The target is a tetratricopeptide repeat protein from Spirulina, and the sequence here may be just one domain of it. The site spans several helices and nearby loops, where leucines, alanines and aromatic rings lie among glutamines and charged side chains.

Target sequence: MATRESLFLAYGEKQRLEQLAPLRMAMAANYLALGNGEQASELYQQAFTLAWAAQQYAYAGDALDALAALYSDYGQIDEAINLYQERIKAAQYAYDRYAVMETYDRIAQLHRRQGNYTAALNALRSGREVALELGHREGYFEEAMELVIQEQFEGN

Starting minibinder, 68 residues: VKLKPFPDISQSEAQELFRIALPVAADDDDDDDDDAFARGIALFYAFIRAIRDGMSVSEAIRRLRRRR

Folding the sequences together gives this model.
Amino acid sequence: MATRESLFLAYGEKQRLEQLAPLRMAMAANYLALGNGEQASELYQQAFTLAWAAQQYAYAGDALDALAALYSDYGQIDEAINLYQERIKAAQYAYDRYAVMETYDRIAQLHRRQGNYTAALNALRSGREVALELGHREGYFEEAMELVIQEQFEGN
Amino acid sequence: VKLKPFPDISQSEAQELFRIALPVAADDDDDDDDDAFARGIALFYAFIRAIRDGMSVSEAIRRLRRRR
């Protein structure tokens, strides 16, 4: 007998629900392999909105990574940066400080490609702060900042 | 060609829409219990798409509650 006891339905539906975002992401990856980025984008958006609504923050973050990379590949760089900023929020909800650090690096790379050297340096400083907290990859961010400063000085 | 824009919805708004959609699906046990969950998920996505296409979040919630 189907019961409206939301706790039991939530457990069973939660298990089914936990498979939907990963399935959408796998389907999106297949469409990318076939060269259909528009359909892949739709499936990554579905995965994100479901995961975000269901408080599956690690899945939400993975979907945002894929979406941002896809938007960047389509030349929609401002949109990709905005999605990486959302990725940081999802990573914070998931307590994934490593993902926060990596996402600042990706934001900096996009700003650097646009010639927005001040914004690139600000993102790298934020990434370095997380690297210091983690005790990991501080030197990478320091070297990246030096390269951005050199590129800015050379008139790029 | 450009990729479609992301829907303008907050996390808490998406949670509310999702919570409403699932009880509607759970109340439908007439012939396919497997389909009740799927119908709730489809309803959630239908309103997410409507919001992307310009429906306000408050309108989406109002319409979804009427279907309960």

The binder's N-terminal loop lies against target Gln45, Phe48 and Tyr71, its first helix meets Trp52 and Ala53, and its second covers Leu20, Thr49 and Leu50. All structures and binding changes here are computed, and none has been checked by experiment. Each mutant is compared with the working design, meaning the best so far.

The first mutant is Gln15→Arg, in helix 1, where the glutamine rests against target Ala53 and Gln55. It is predicted to diminish binding. The arginine touches target Leu7 and Gln55 and hydrogen-bonds to the Ala53 backbone, so the contacts do not explain the loss.

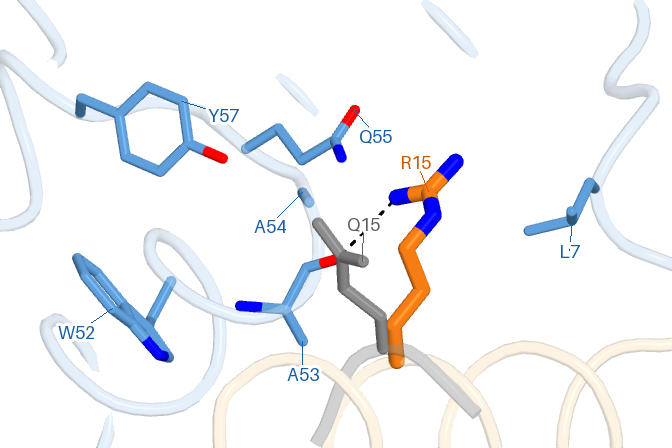
Gln15→Arg, with the old side chain gray, the new one orange, and target residues including Leu7, Ala53 and Gln55 blue. In every panel, a dashed line is a polar contact in that particular model; the text goes by what most predictions agree on, which may be fewer bonds.

Next come Pro5→Lys, Ala26→Asn, Asp27→Pro and Ile48→Met. Loop residue Pro5 grazes target Gln45 and Tyr71, Ile48 in helix 2 meets Thr49, and the other two have no lasting contact. The mutant ranks worse. Those contacts survive, so the cost may be internal, perhaps from putting proline in helix 1 or loosening the loop.

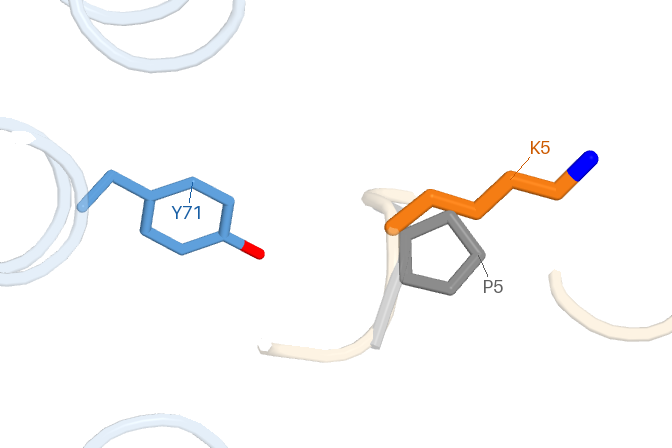
Pro5→Lys beside target Tyr71.

Another mutant combines Leu3→Met, Phe18→Tyr, Ile41→Pro and Arg52→Ser. Leu3 nestles among target Leu70, Tyr71 and Tyr74, Phe18 and Ile41 cover target leucines, and Arg52 forms a salt bridge with Glu42. It ranks far worse, with no reliable binding pose. Proline breaking helix 2 is a plausible cause, though no swap is isolated.

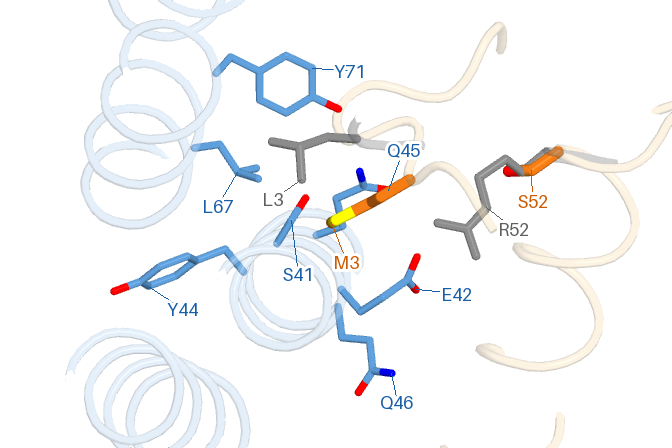
Leu3→Met and Arg52→Ser, overlaid on the earlier pose near target Ser41, Glu42, Gln45 and Tyr71.

Asp33→Val changes a helix 2 residue with no regular partner on the target. It ranks worse. Valine only brushes target Leu9, probably too little to repay exposing a greasy side chain that favors helices poorly.

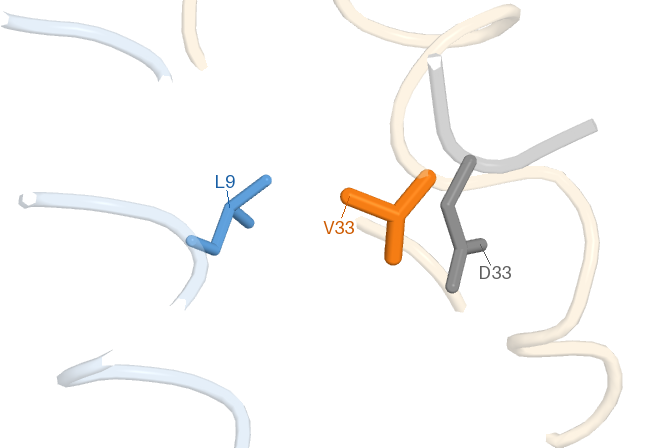
Asp33→Val near target Leu9, with the old binder overlaid on the new pose.

Lys4→Met, Phe37→Gln, Phe44→Tyr and Tyr45→Phe arrive together. Lys4 bonds through its backbone to target Gln45 and Tyr71, while the three helix 2 rings cover a surface including Leu17, Leu20 and Leu50. The set is predicted to diminish binding sharply, and the binder cannot be placed with confidence. Losing the Phe37 ring may remove important nonpolar packing, but any of the swaps could contribute.

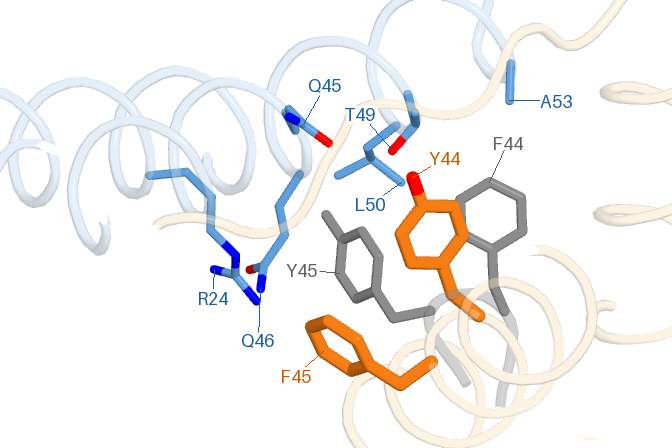
Phe44→Tyr and Tyr45→Phe, overlaid on the earlier pose near target Arg24, Gln46, Thr49 and Leu50.

Asp27→Gly alters a helix 1 position that makes no consistent contact. The ranking is essentially unchanged. Glycine finds no partner either, and the starting sequence remains the working design.

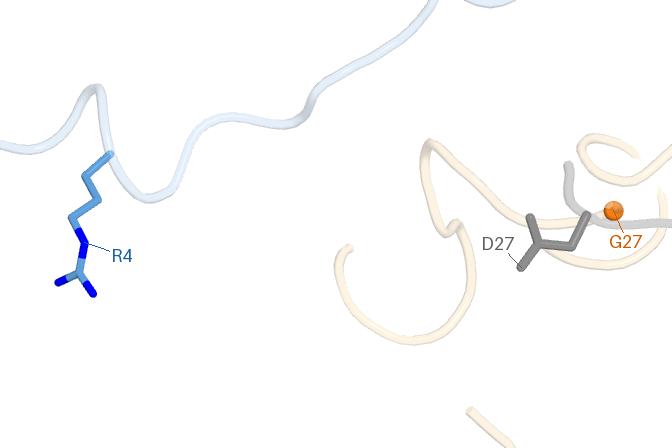
Asp27→Gly with target Arg4.

Ala14→Tyr enlarges a helix 1 residue that sits against target Ala53. It ranks about the same. The ring adds target Phe48, Thr49 and Trp52, but binder Lys4 loses its backbone hydrogen bond to Gln45, so gain and loss may cancel.

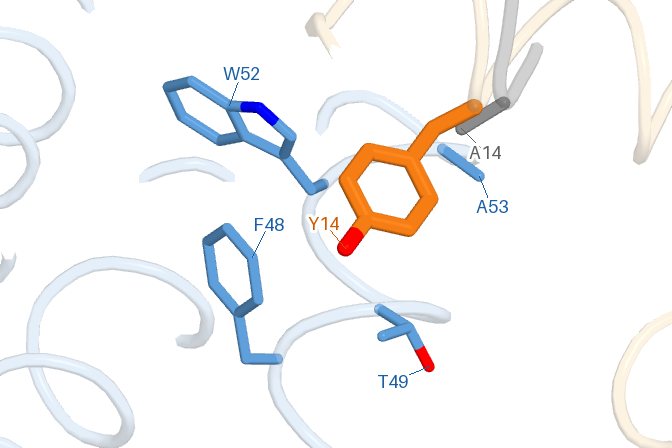
Ala14→Tyr among target Phe48, Thr49, Trp52 and Ala53.

Ser10→Phe changes the loop just before helix 1, where serine has no sustained hold on the target. It ranks far worse and yields no trustworthy pose. Contacts cannot explain this. Serine often caps the start of a helix, a job phenylalanine cannot do, so local structure may suffer.

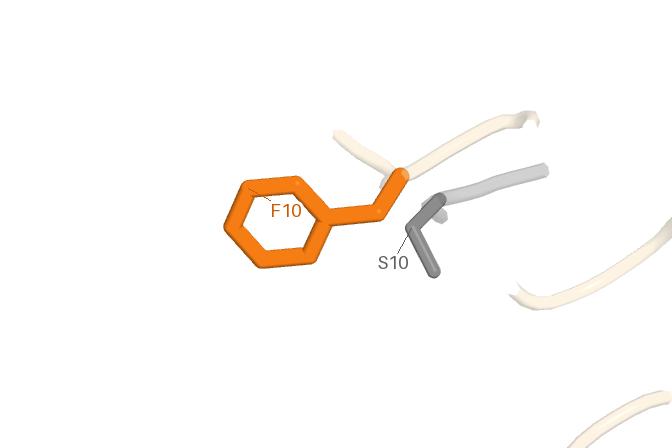
Ser10→Phe, with no target residue near enough to draw.

Phe6→Leu replaces a loop residue lying against target Gln45, Phe48 and Leu83. This swap is predicted to boost binding greatly and enters the working design. Leucine keeps the same partners, and binder Pro7 now reaches target Thr49. The smaller, more flexible side chain probably fits this hydrophobic spot better and lets the loop settle.

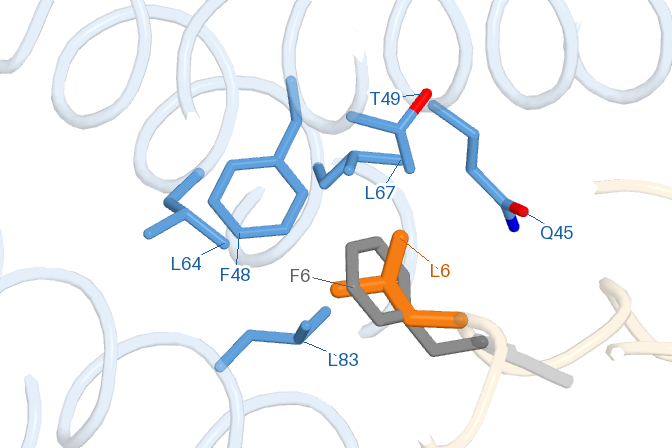
Phe6→Leu among target Gln45, Phe48, Thr49, Leu64, Leu67 and Leu83.

On that background come Asp31→Leu, Asp35→Glu, Phe44→Tyr and Tyr45→His. Neither aspartate engages the target steadily, while Phe44 touches Thr49, Leu50 and Ala53, and Tyr45 meets Gln46 and Leu50. Predicted binding holds level. Tyr44 gains a hydrogen bond to the target Thr49 backbone, while His45 lacks the old one to Gln46 and some packing elsewhere is lost, suggesting an even trade.

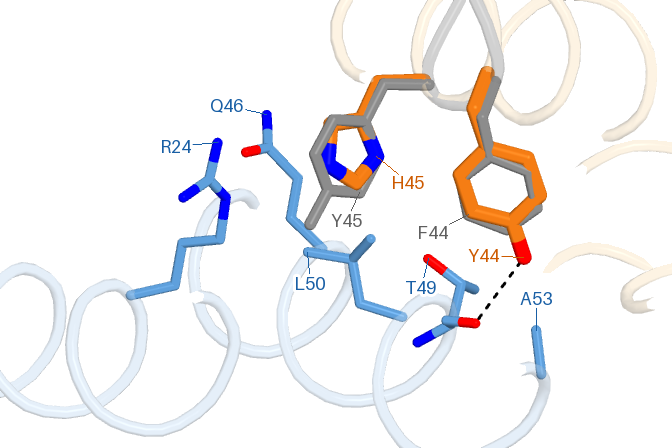
Tyr45→His and Phe44→Tyr near target Gln46, Thr49 and Leu50.

The next mutant carries Gln11→Pro, Phe18→Leu, Asp33→Pro and Tyr45→Phe. In helix 1, Gln11 hydrogen-bonds to target Trp52 and Tyr57, and Phe18 covers Leu17, Leu50 and Ala53. In helix 2, Asp33 has no stable contact and Tyr45 bonds to the target Gln46 backbone. The mutant ranks better, and all four swaps are carried forward.

Pro11 now lies against target Trp52, Tyr57 and Tyr93, and binder Ile9 gains a backbone hydrogen bond to Trp52. Leu18 keeps target Leu17 and Ala53, Phe45 meets Arg24, Gln46 and Leu50, and Pro33 stays unengaged. Proline suits both helix starts and aromatic neighbors, which may help, but the credit belongs to the set.

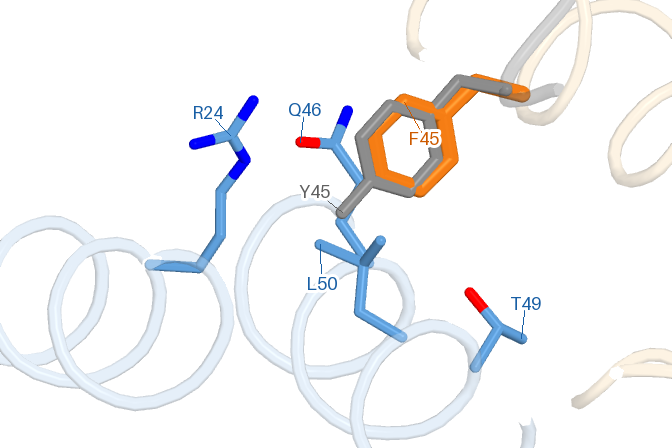
Tyr45→Phe beside target Arg24, Gln46, Thr49 and Leu50.

Gln15→Arg returns in this setting, where the glutamine touches target Leu7 and Ala53 and hydrogen-bonds to Gln55. It ranks about level. Arginine rests on Ala53 and Gln55 without that bond, and its extra length and charge seem to offer no advantage in either background.

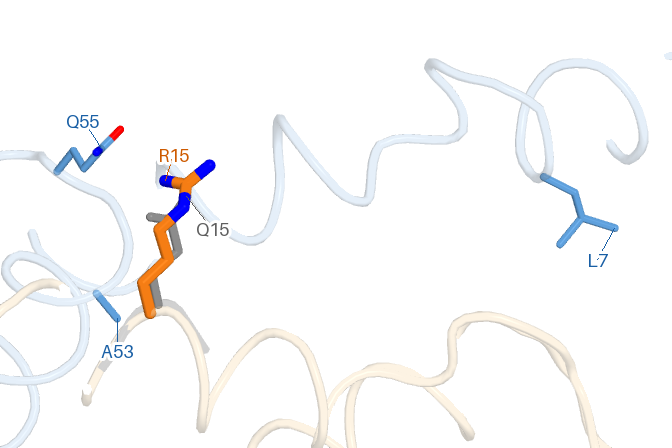
Gln15→Arg near target Leu7, Ala53 and Gln55.

Leu3→Ser, Ile41→Met, Phe45→Tyr and Ile48→His change the loop leucine beside target Leu70 and Tyr71, plus helix 2 residues covering Leu20, Leu50 and Thr49. They are predicted to diminish binding severely, and no dependable pose emerges. Polar replacements at positions 3 and 48 may strip away hydrophobic packing, though their effects cannot be separated from the rest.

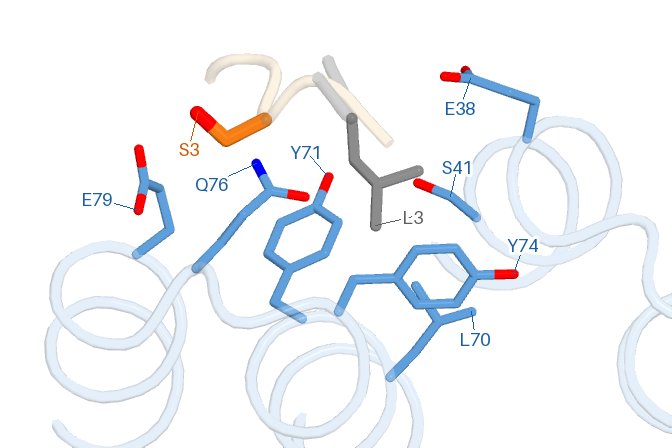
Leu3→Ser with target Glu38, Ser41, Leu70, Tyr71 and Tyr74.

Ser10→Thr acts where the serine now skims target Trp52. The ranking hardly moves. Threonine makes the same faint contact and, unlike phenylalanine, retains a hydroxyl, which fits the capping idea.

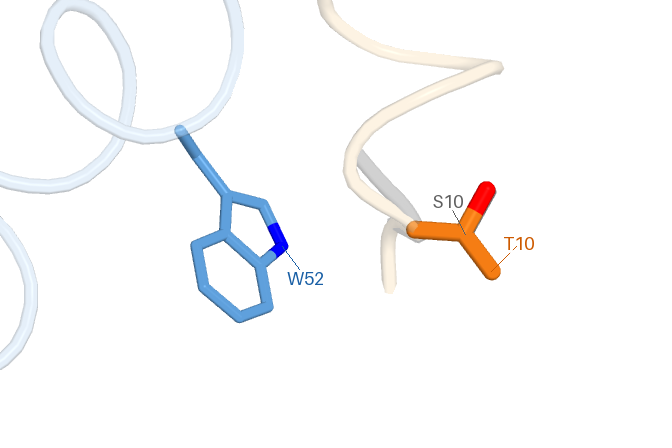
Ser10→Thr beside target Trp52.

Phe45→Asp replaces the ring lying across target Arg24, Gln46 and Leu50. It ranks far worse. Aspartate forms a salt bridge with Arg24 but gives up the packing, and the charge pair apparently cannot make up for the uncovered surface.

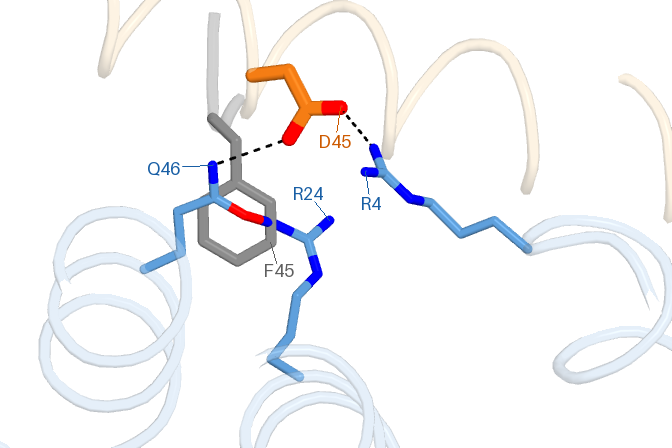
Phe45→Asp near target Arg4, Arg24 and Gln46, with the old binder overlaid on the new pose.

Arg52→His changes the helix 2 residue that pairs with target Glu42 and hydrogen-bonds to Gln45. It is predicted to diminish binding. Histidine only grazes Gln45, and is probably too short and too seldom charged to maintain the salt bridge.

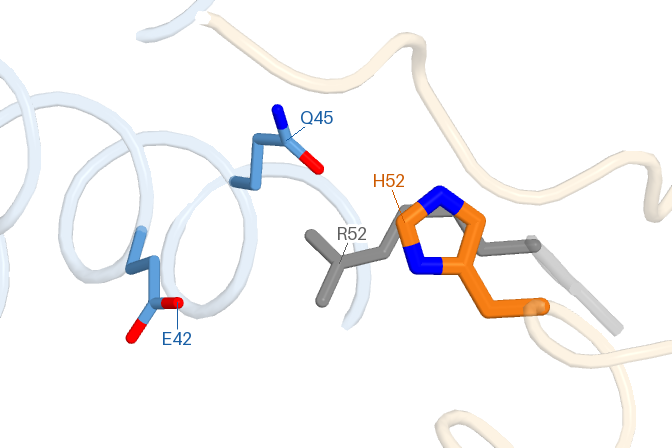
Arg52→His near target Glu42 and Gln45.

Leu3→Phe, Ser10→Asp, Arg19→Lys and Ala38→Tyr are tried together. Leu3 sits by target Leu70 and Tyr71 with a backbone bond to Gln76, Arg19 in helix 1 touches Leu7, and Ser10 and Ala38 brush Trp52 and Arg16, respectively. Predicted binding is little changed. Phe3 occupies the same patch without the backbone bond, Lys19 shifts to target Phe8, and the other two remain marginal. The patch seems to accept another large hydrophobe, and aspartate can also cap a helix.

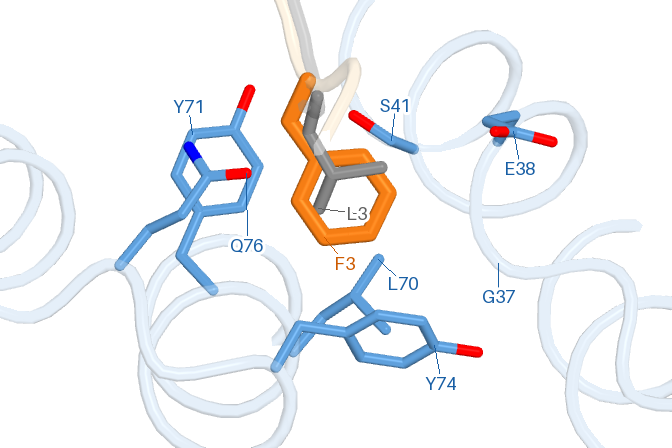
Leu3→Phe among target Gly37, Glu38, Leu70, Tyr71, Tyr74 and Gln76.

The best design overall carries Phe6→Leu, Gln11→Pro, Phe18→Leu, Asp33→Pro and Tyr45→Phe. It ranks far better than the start and has a confidently modelled interface.

Final sequence: VKLKPLPDISPSEAQELLRIALPVAADDDDDDPDDAFARGIALFFAFIRAIRDGMSVSEAIRRLRRRR

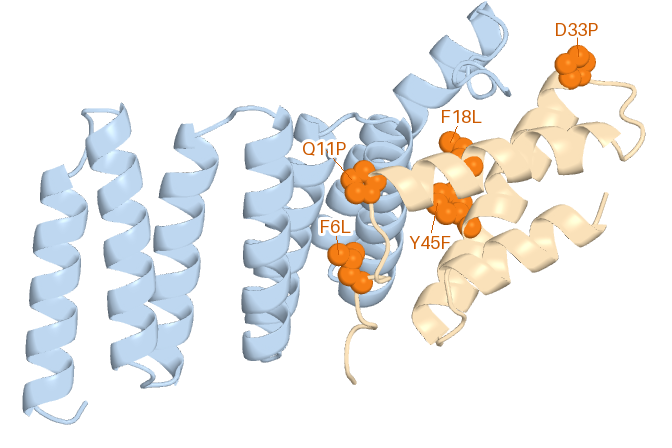
The whole final complex, with the target pale blue, the binder pale orange, and side chains that differ from the start as orange spheres.

For this target, the predictions favor a binder loop with a sizeable hydrophobe at position 3, against target Leu70, Tyr71 and Tyr74, and leucine at 6, against Phe48 and Leu83. That leucine is the clearest single gain. In helix 1 they favor Pro11 by target Trp52 and Leu18 by Leu17, though both were tested only within a group.

On helix 2, the favored pattern is a nonpolar face of Phe37, Ile41, Phe44, Phe45 and Ile48, with Arg52 reaching target Glu42. Single swaps support the ring at 45 and the long cation at 52, while the rest is inferred from contacts and combined swaps. The predictions argue against aspartate at 45, histidine at 52, valine at 33 and a bulky ring in place of a small polar residue at 10. More tentatively, they disfavor proline in the middle of helix 2 and polar side chains at 3, 37 and 48.